Student: The target is an FtsK gamma domain-containing protein from unclassified Hydrogenophilales, possibly just one domain of it: MGIKNPSLQDALEVLLQRQREHGKPVIDYPISLLQRRLRLGYACAVSLMGELKLLGFVRTISETAVQLTFSPTEQDSP

The starting nanobody is: EVQLVESGGGLVQPGGSLRLSCAASDYTFSSYLMGWYRQAPGKGREFVAAILVGGIRLYADSVKGRFTISRDNSKNTVYLQMNSLRAEDTAVYYCAAISSLNSDLLYWGQGTQVTVSS

Structure prediction before any mutation:
Amino acid sequence: MGIKNPSLQDALEVLLQRQREHGKPVIDYPISLLQRRLRLGYACAVSLMGELKLLGFVRTISETAVQLTFSPTEQDSP
Amino acid sequence: EVQLVESGGGLVQPGGSLRLSCAASDYTFSSYLMGWYRQAPGKGREFVAAILVGGIRLYADSVKGRFTISRDNSKNTVYLQMNSLRAEDTAVYYCAAISSLNSDLLYWGQGTQVTVSS
């Protein structure tokens, strides 16, 4: 954990990028994805995913997959 | 500690519009992820919209194209413009704030009632 303090916003940006890359609302192995992209230990990635679920950004569909509850928008604010 | 106060709820006919406001207390508002949630009677709380620190906007599929989230950092306020309202949008709407500086700090407002009925 050390010096890094990844936030829910960081996790959301990772999930958004994955959705844009693959064009699917389903993320397979989301814990591993968070670990790789945010350089997290397992416990931290599990905790962060739990918060995403509690806040309704993801819905668990199996032990290895979650579904995003939102779609990316094509419009960026300046 | 952040305090959030929602306003702008009310009774509106189907097809109508409402704008909800959520005023935040004297914190570094610009560093929060801000969101709107809703809870209909007998249902769990449901994600509606969020605006990230960088300005990216996220919408639940059921509201995309009808609702618009925005923020005014000079007024410490986040807005939800709700257009083309339907009966299924009836719910108590809650503002939420999540600090990106102190991971996992979540704050909720008291809620404002939105009723869509003729």

Numbering runs sequentially along each chain. How does the nanobody sit?

Tutor: Every structure and outcome here is computed, not measured. In CDR2, L52, I56 and L58 lie against the target helix bearing Q9, L12 and L16, while V53's backbone hydrogen-bonds to Q9. The binder's F47 and A50 meet target F57, and its Y37, I98 and L106 meet target L55. Framework D61 and K64 hydrogen-bond to target S71 and P72, respectively. In CDR3, D104 sits near the target's like-charged E51.

Student: This design is the current lead, then. Its R57, in CDR2, only grazes target T73. Is R57K predicted to outperform it?

Tutor: No, they perform alike, so the lead stays. Lysine grazes T73 too, and keeps the positive charge at a position that appears peripheral.

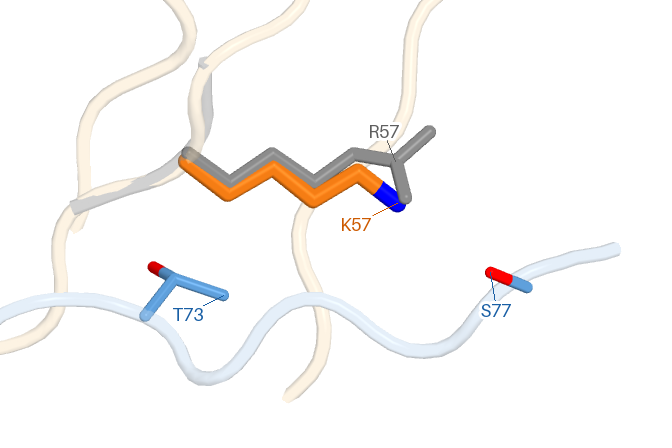
R57K near target T73 and S77, with the old side chain gray, the new one orange and target residues blue. Each close-up shows one of several predicted models, with close polar atoms joined by dashes; a bond that most other predictions lack is treated as absent in the text.

Student: The binder's L52 rests against target Q9 and L12. Would the L52M variant lose grip?

Tutor: No, its predicted grip stays about the same, and L52 is kept. Methionine holds those contacts and reaches target E13 and L16. Its flexible, nonpolar chain seems to fit, but touching more residues brings no clear gain.

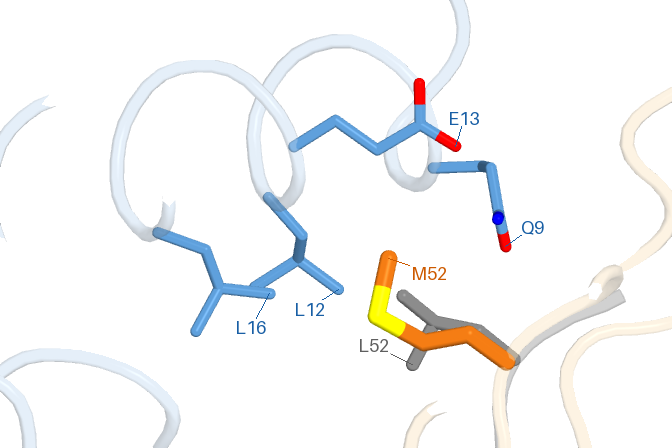
L52M with target Q9, L12, E13 and L16.

Student: R57 grazes target T73, while the binder's L58 nestles against target L12, L16 and F70. Is the interaction likely to be reinforced by R57Y with L58R?

Tutor: No, it is predicted to be badly undermined, and both are dropped. The variant has no reliable placement on the target. Putting a charge into that hydrophobic patch is a plausible cause, though the pair doesn't separate it from the tyrosine.

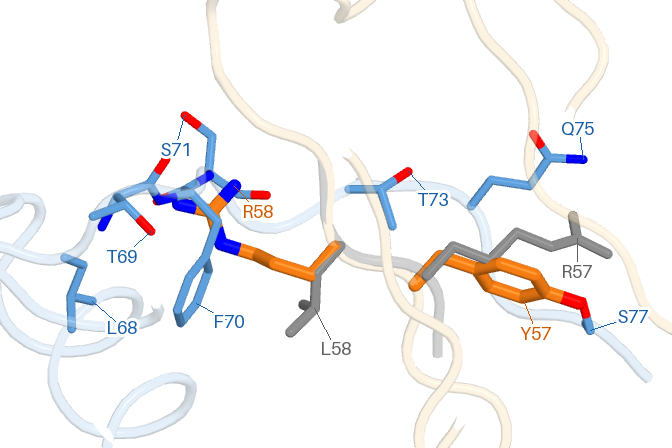
R57Y and L58R laid onto the lead's pose, with target L68, T69, F70, S71, T73, Q75 and S77.

Student: Back to L52, against target Q9 and L12. True or false: L52I would cost some binding.

Tutor: True, predicted binding falls, so leucine stays. Isoleucine only brushes target Q9, L12 and L16, and the binder's L58 loses its packing against L12. Branching closer to the backbone probably spoils the fit, even with size and hydrophobicity preserved.

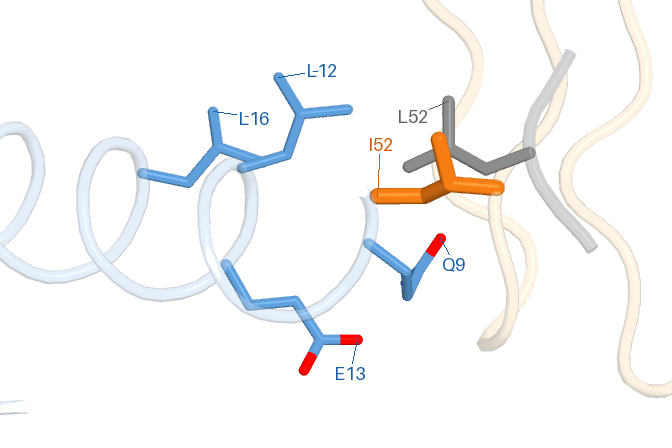
L52I with target Q9, L12, E13 and L16.

Student: G55, in CDR2, has no consistent target contact. A colleague thinks G55H would bind more poorly than the current lead. Would it?

Tutor: No, predicted binding is comparable, and the lead is unchanged. Histidine skims target D76, and the binder's L33 settles against target L8 and Q9. There seems to be room for a side chain here, but little to gain.

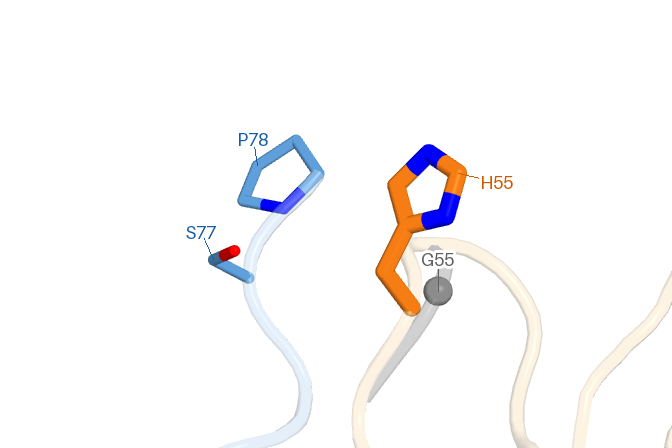
G55H with target S77 and P78.

Student: The neighboring I56 leans on target L16. Does I56T make a weaker binder?

Tutor: No, predicted binding is essentially unchanged, and I56 stays. The smaller, more polar threonine lightly touches target L16 and R20, while the binder's D104 picks up target L8. The isoleucine's hydrophobic contact looks dispensable.

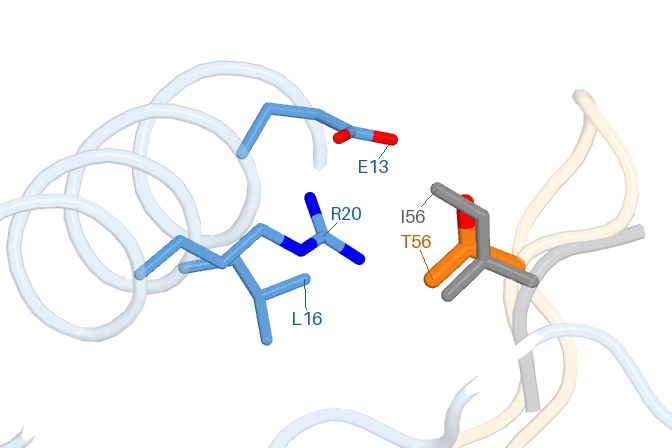
I56T with target E13, L16 and R20.

Student: What about L52Y, replacing that leucine against target Q9 and L12? Does it outperform the current lead?

Tutor: No, it is predicted to underperform by a wide margin and is discarded. No dependable binding pose emerges. Given methionine and isoleucine, I infer a snug space that accepts a flexible chain but neither early branching nor a bulky ring.

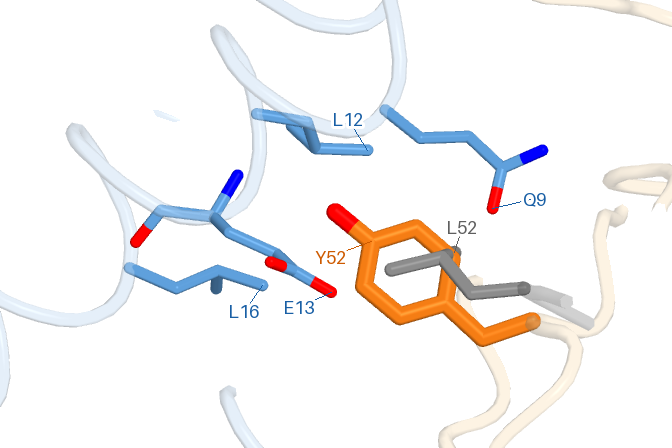
L52Y with target Q9, L12, E13 and L16.

Student: L33, in CDR1, brushes target Q9, L12 and F57, and L58 packs against target L12, L16 and F70. Would L33F with L58Q lose grip?

Tutor: Yes, its predicted grip loosens greatly, so neither is kept. The variant finds no convincing position. Glutamine's polar amide may suit the hydrophobic patch poorly, or phenylalanine may crowd the interface; either could be responsible.

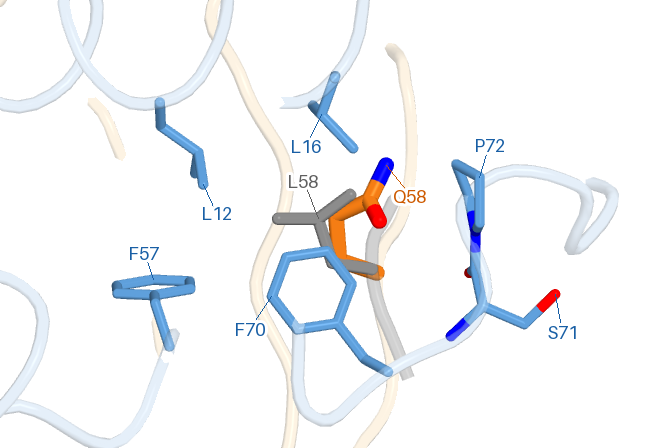
L58Q with target L12, L16, F57, F70, S71 and P72.

Student: V53 touches target Q9 and bonds to it through its backbone, while R57 grazes target T73. Are V53R and R57L likely to reinforce the interaction?

Tutor: No, it is likely left as is, and so is the lead. R53 keeps the Q9 contacts, hydrogen-bonds to target S7 and forms salt bridges with target D10 and E13. L57 still just grazes T73. Elsewhere, the binder's S31 and L33 gain contacts, and its D104 no longer sits near target E51. These promising contacts don't explain the flat result, though exposed salt bridges often pay little because water competes for the charges.

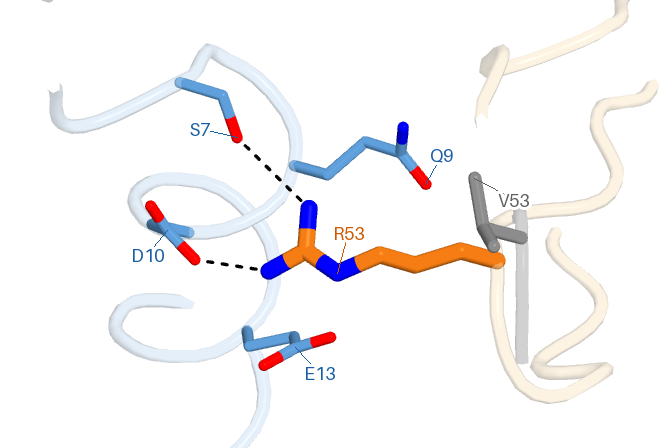
V53R with target S7, Q9, D10 and E13.

Student: G54, in CDR2, lightly touches target Q9. True or false: G54L would cost some binding.

Tutor: True, the prediction is weaker binding, and glycine stays. The variant's pose is uncertain. Leucine may lack room beside the helix, or the loop may need backbone angles that glycine adopts more easily.

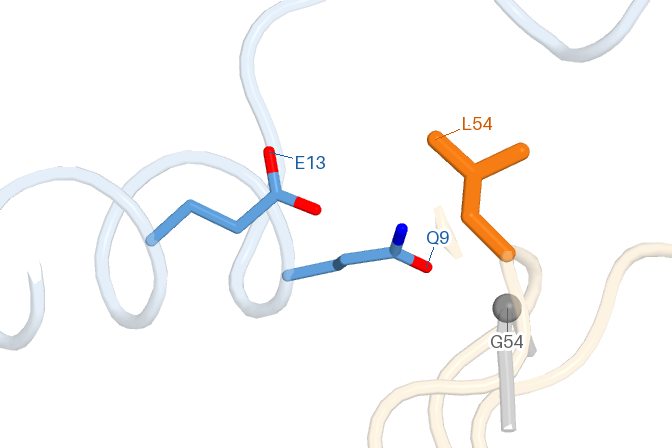
G54L with target Q9 and E13.

Student: In CDR3, S100 skims target S7, and S103 makes no lasting contact. My colleague expects S100Q with S103R to bind more poorly. Do you agree?

Tutor: No, it is predicted to bind more strongly and becomes the current lead. Q100 lies against target S7 and Q9, hydrogen-bonding to S7 and to Q9's backbone. R103 stretches along target S7, L8, L48 and E51, bonds to P6's backbone and forms a salt bridge with E51. The binder's D104 no longer sits close to that like charge, although its L52 loses contact with target L12. Longer side chains probably reach partners that serine cannot, but the credit belongs to the pair.

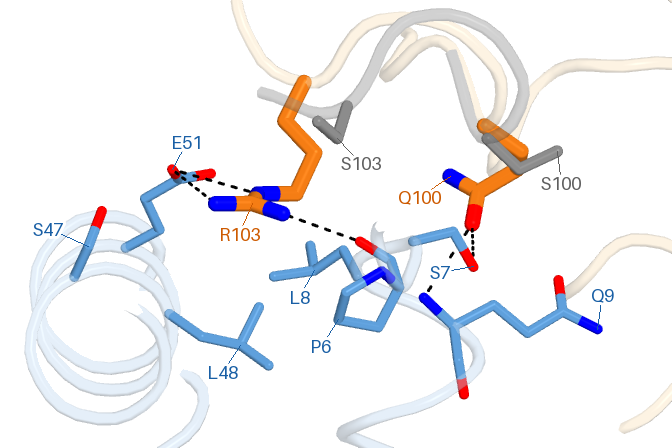
S100Q and S103R with target P6, S7, L8, Q9, S47, L48 and E51.

Student: On this new lead, does L58S alone make a weaker binder? The leucine's partners were target L12, L16 and F70.

Tutor: Yes, far weaker in the prediction, so L58 stays. The variant has no trustworthy pose. Small, polar serine probably leaves the hydrophobic patch unfilled. This isolates position 58 and fits the earlier variants carrying arginine or glutamine there.

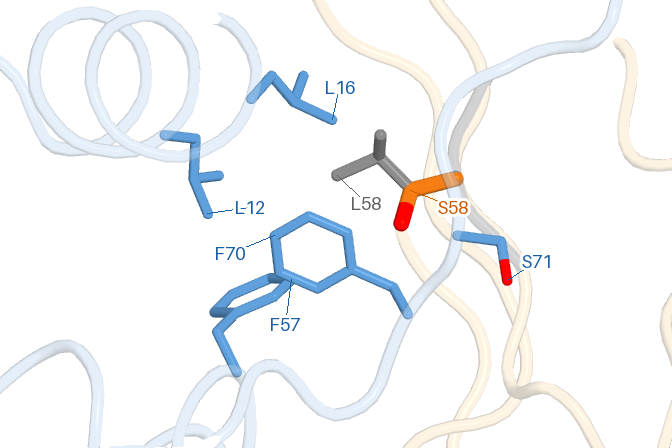
L58S laid onto the lead's pose, with target L12, L16, F57, F70 and S71.

Student: A50, in CDR2, sits against target F57, and Q100 hydrogen-bonds to target S7 and Q9. Does A50D with Q100Y outperform the current lead?

Tutor: No, its predicted binding is much poorer, and both are dropped. It cannot be placed with confidence. Aspartate may bury a charge against an aromatic ring, and tyrosine cannot copy glutamine's amide bonds, but their shares are unresolved.

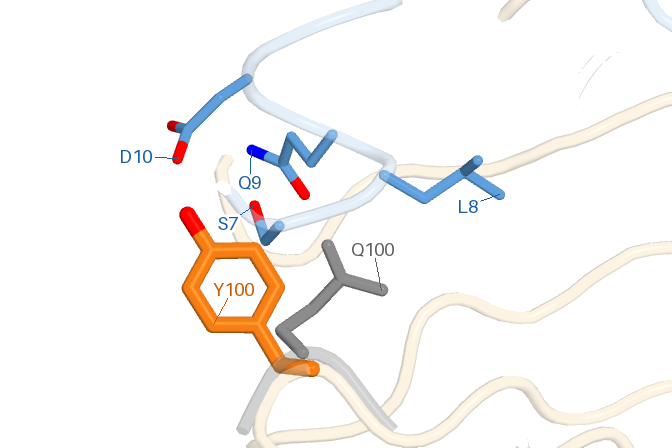
Q100Y laid onto the lead's pose, with target S7, L8, Q9 and D10.

Student: V53's backbone bonds to target Q9. R103 bonds to target P6, pairs with E51 and lies along S7, L8 and L48. Would V53H with R103F lose grip?

Tutor: Yes, the modelled grip loosens, and the lead stands. H53 keeps the backbone bond and packs against Q9. F103 touches target P6, S7, L48 and E51, but makes neither the hydrogen bond nor the salt bridge. Those losses may outweigh added packing by the binder's L33, F47 and L52, though histidine could contribute too.

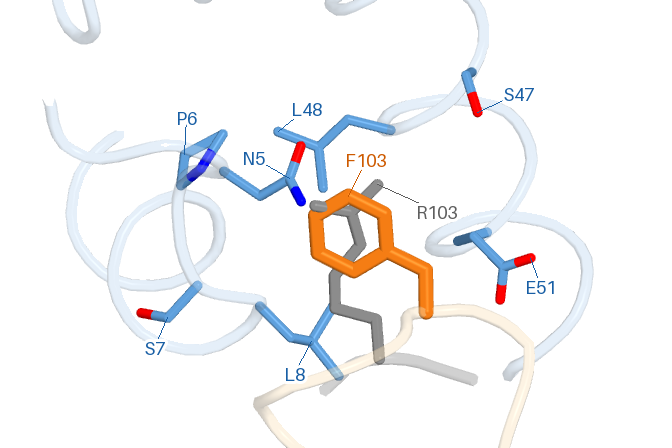
R103F with target N5, P6, S7, L8, S47, L48 and E51.

Student: Y59, in CDR2, only brushes target T69, F70 and S71. Is Y59V likely to reinforce the interaction?

Tutor: Yes, it is likely reinforced, and this becomes the current lead. V59 packs against target T73 and makes a backbone-to-backbone hydrogen bond with target S71. The binder's R57 now pairs its backbone with T73's, and its F47 reaches target F70, though its L106 loosens from target L55. A smaller, strand-favoring residue plausibly lets the backbones draw together.

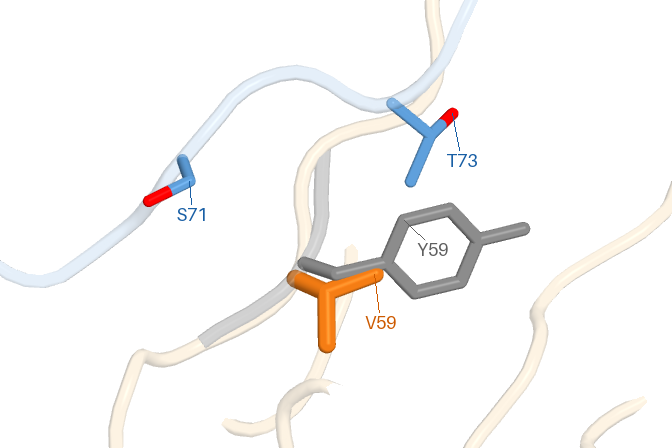
Y59V with target S71 and T73.

Student: In CDR1, T28 has no regular target contact, and L33 now rests on target Q9. True or false: T28D with L33V would cost some binding.

Tutor: False; predicted binding is retained, and the lead stays. D28 remains out of steady contact, and the shorter V33 just grazes Q9. The binder's L106 regains target L55 while its F47 loses target F70. Neither original side chain seems essential.

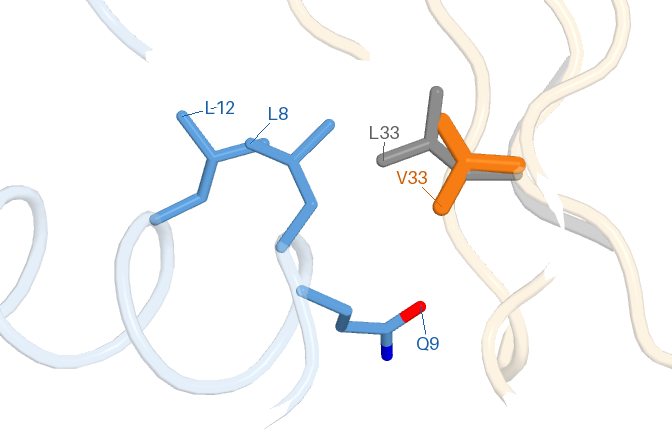
L33V with target L8, Q9 and L12.

Student: R103 holds target P6 and E51 and lies along S7, L8 and L48, while CDR3's L106 skims target L55. My colleague expects R103Y with L106Q to bind more poorly. Is that so?

Tutor: Yes, the prediction agrees with your colleague, and neither is kept. Y103 retains the P6 bond and much of the packing, but no salt bridge. Q106 grazes target E51 and L55. The binder's Q100 trades its bond to target S7 for a backbone bond with L8, its F47 loses target F70, and its L33 gains target F57. Both aromatic replacements at 103 remove the charge, suggesting it matters, but each came with another mutation.

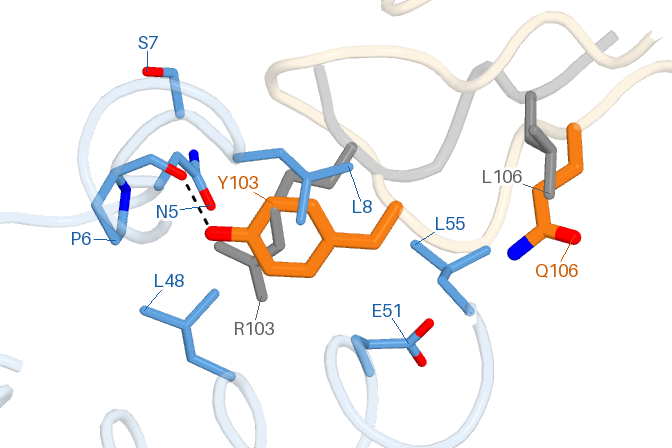
R103Y and L106Q with target N5, P6, S7, L8, L48, E51 and L55.

Student: Which design comes out best overall?

Tutor: The one carrying Y59V, S100Q and S103R. It is predicted to bind far better than the start, with moderate confidence in the interface: EVQLVESGGGLVQPGGSLRLSCAASDYTFSSYLMGWYRQAPGKGREFVAAILVGGIRLVADSVKGRFTISRDNSKNTVYLQMNSLRAEDTAVYYCAAISQLNRDLLYWGQGTQVTVSS

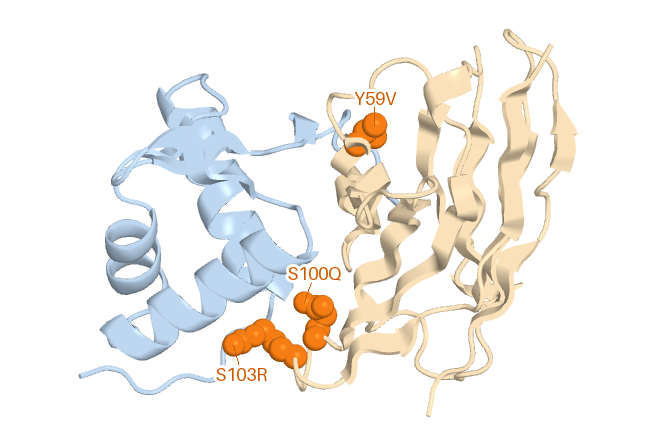
The final complex, with the target pale blue, the binder pale orange and the side chains changed from the start as orange spheres.

Student: What does this target want from a binder?

Tutor: The predictions favor a hydrophobic center, with binder L58 against target L12, L16 and F70, and binder F47 and A50 against target F57. Position 52 prefers leucine or methionine, and 54 glycine. On one flank, compact valine at 59 accompanies backbone pairing with target S71 and T73. On the other, glutamine at 100 and arginine at 103 together supply hydrogen bonds around target P6 to Q9 and a positive charge for E51.

They disfavor polar or charged residues at 58, isoleucine or tyrosine at 52, and leucine at 54. Less certainly, since these came in pairs, they argue against aspartate at 50 and aromatic rings at 100 or 103. Binder positions 28, 53, 55, 56 and 57 tolerate some change without a clear predicted gain.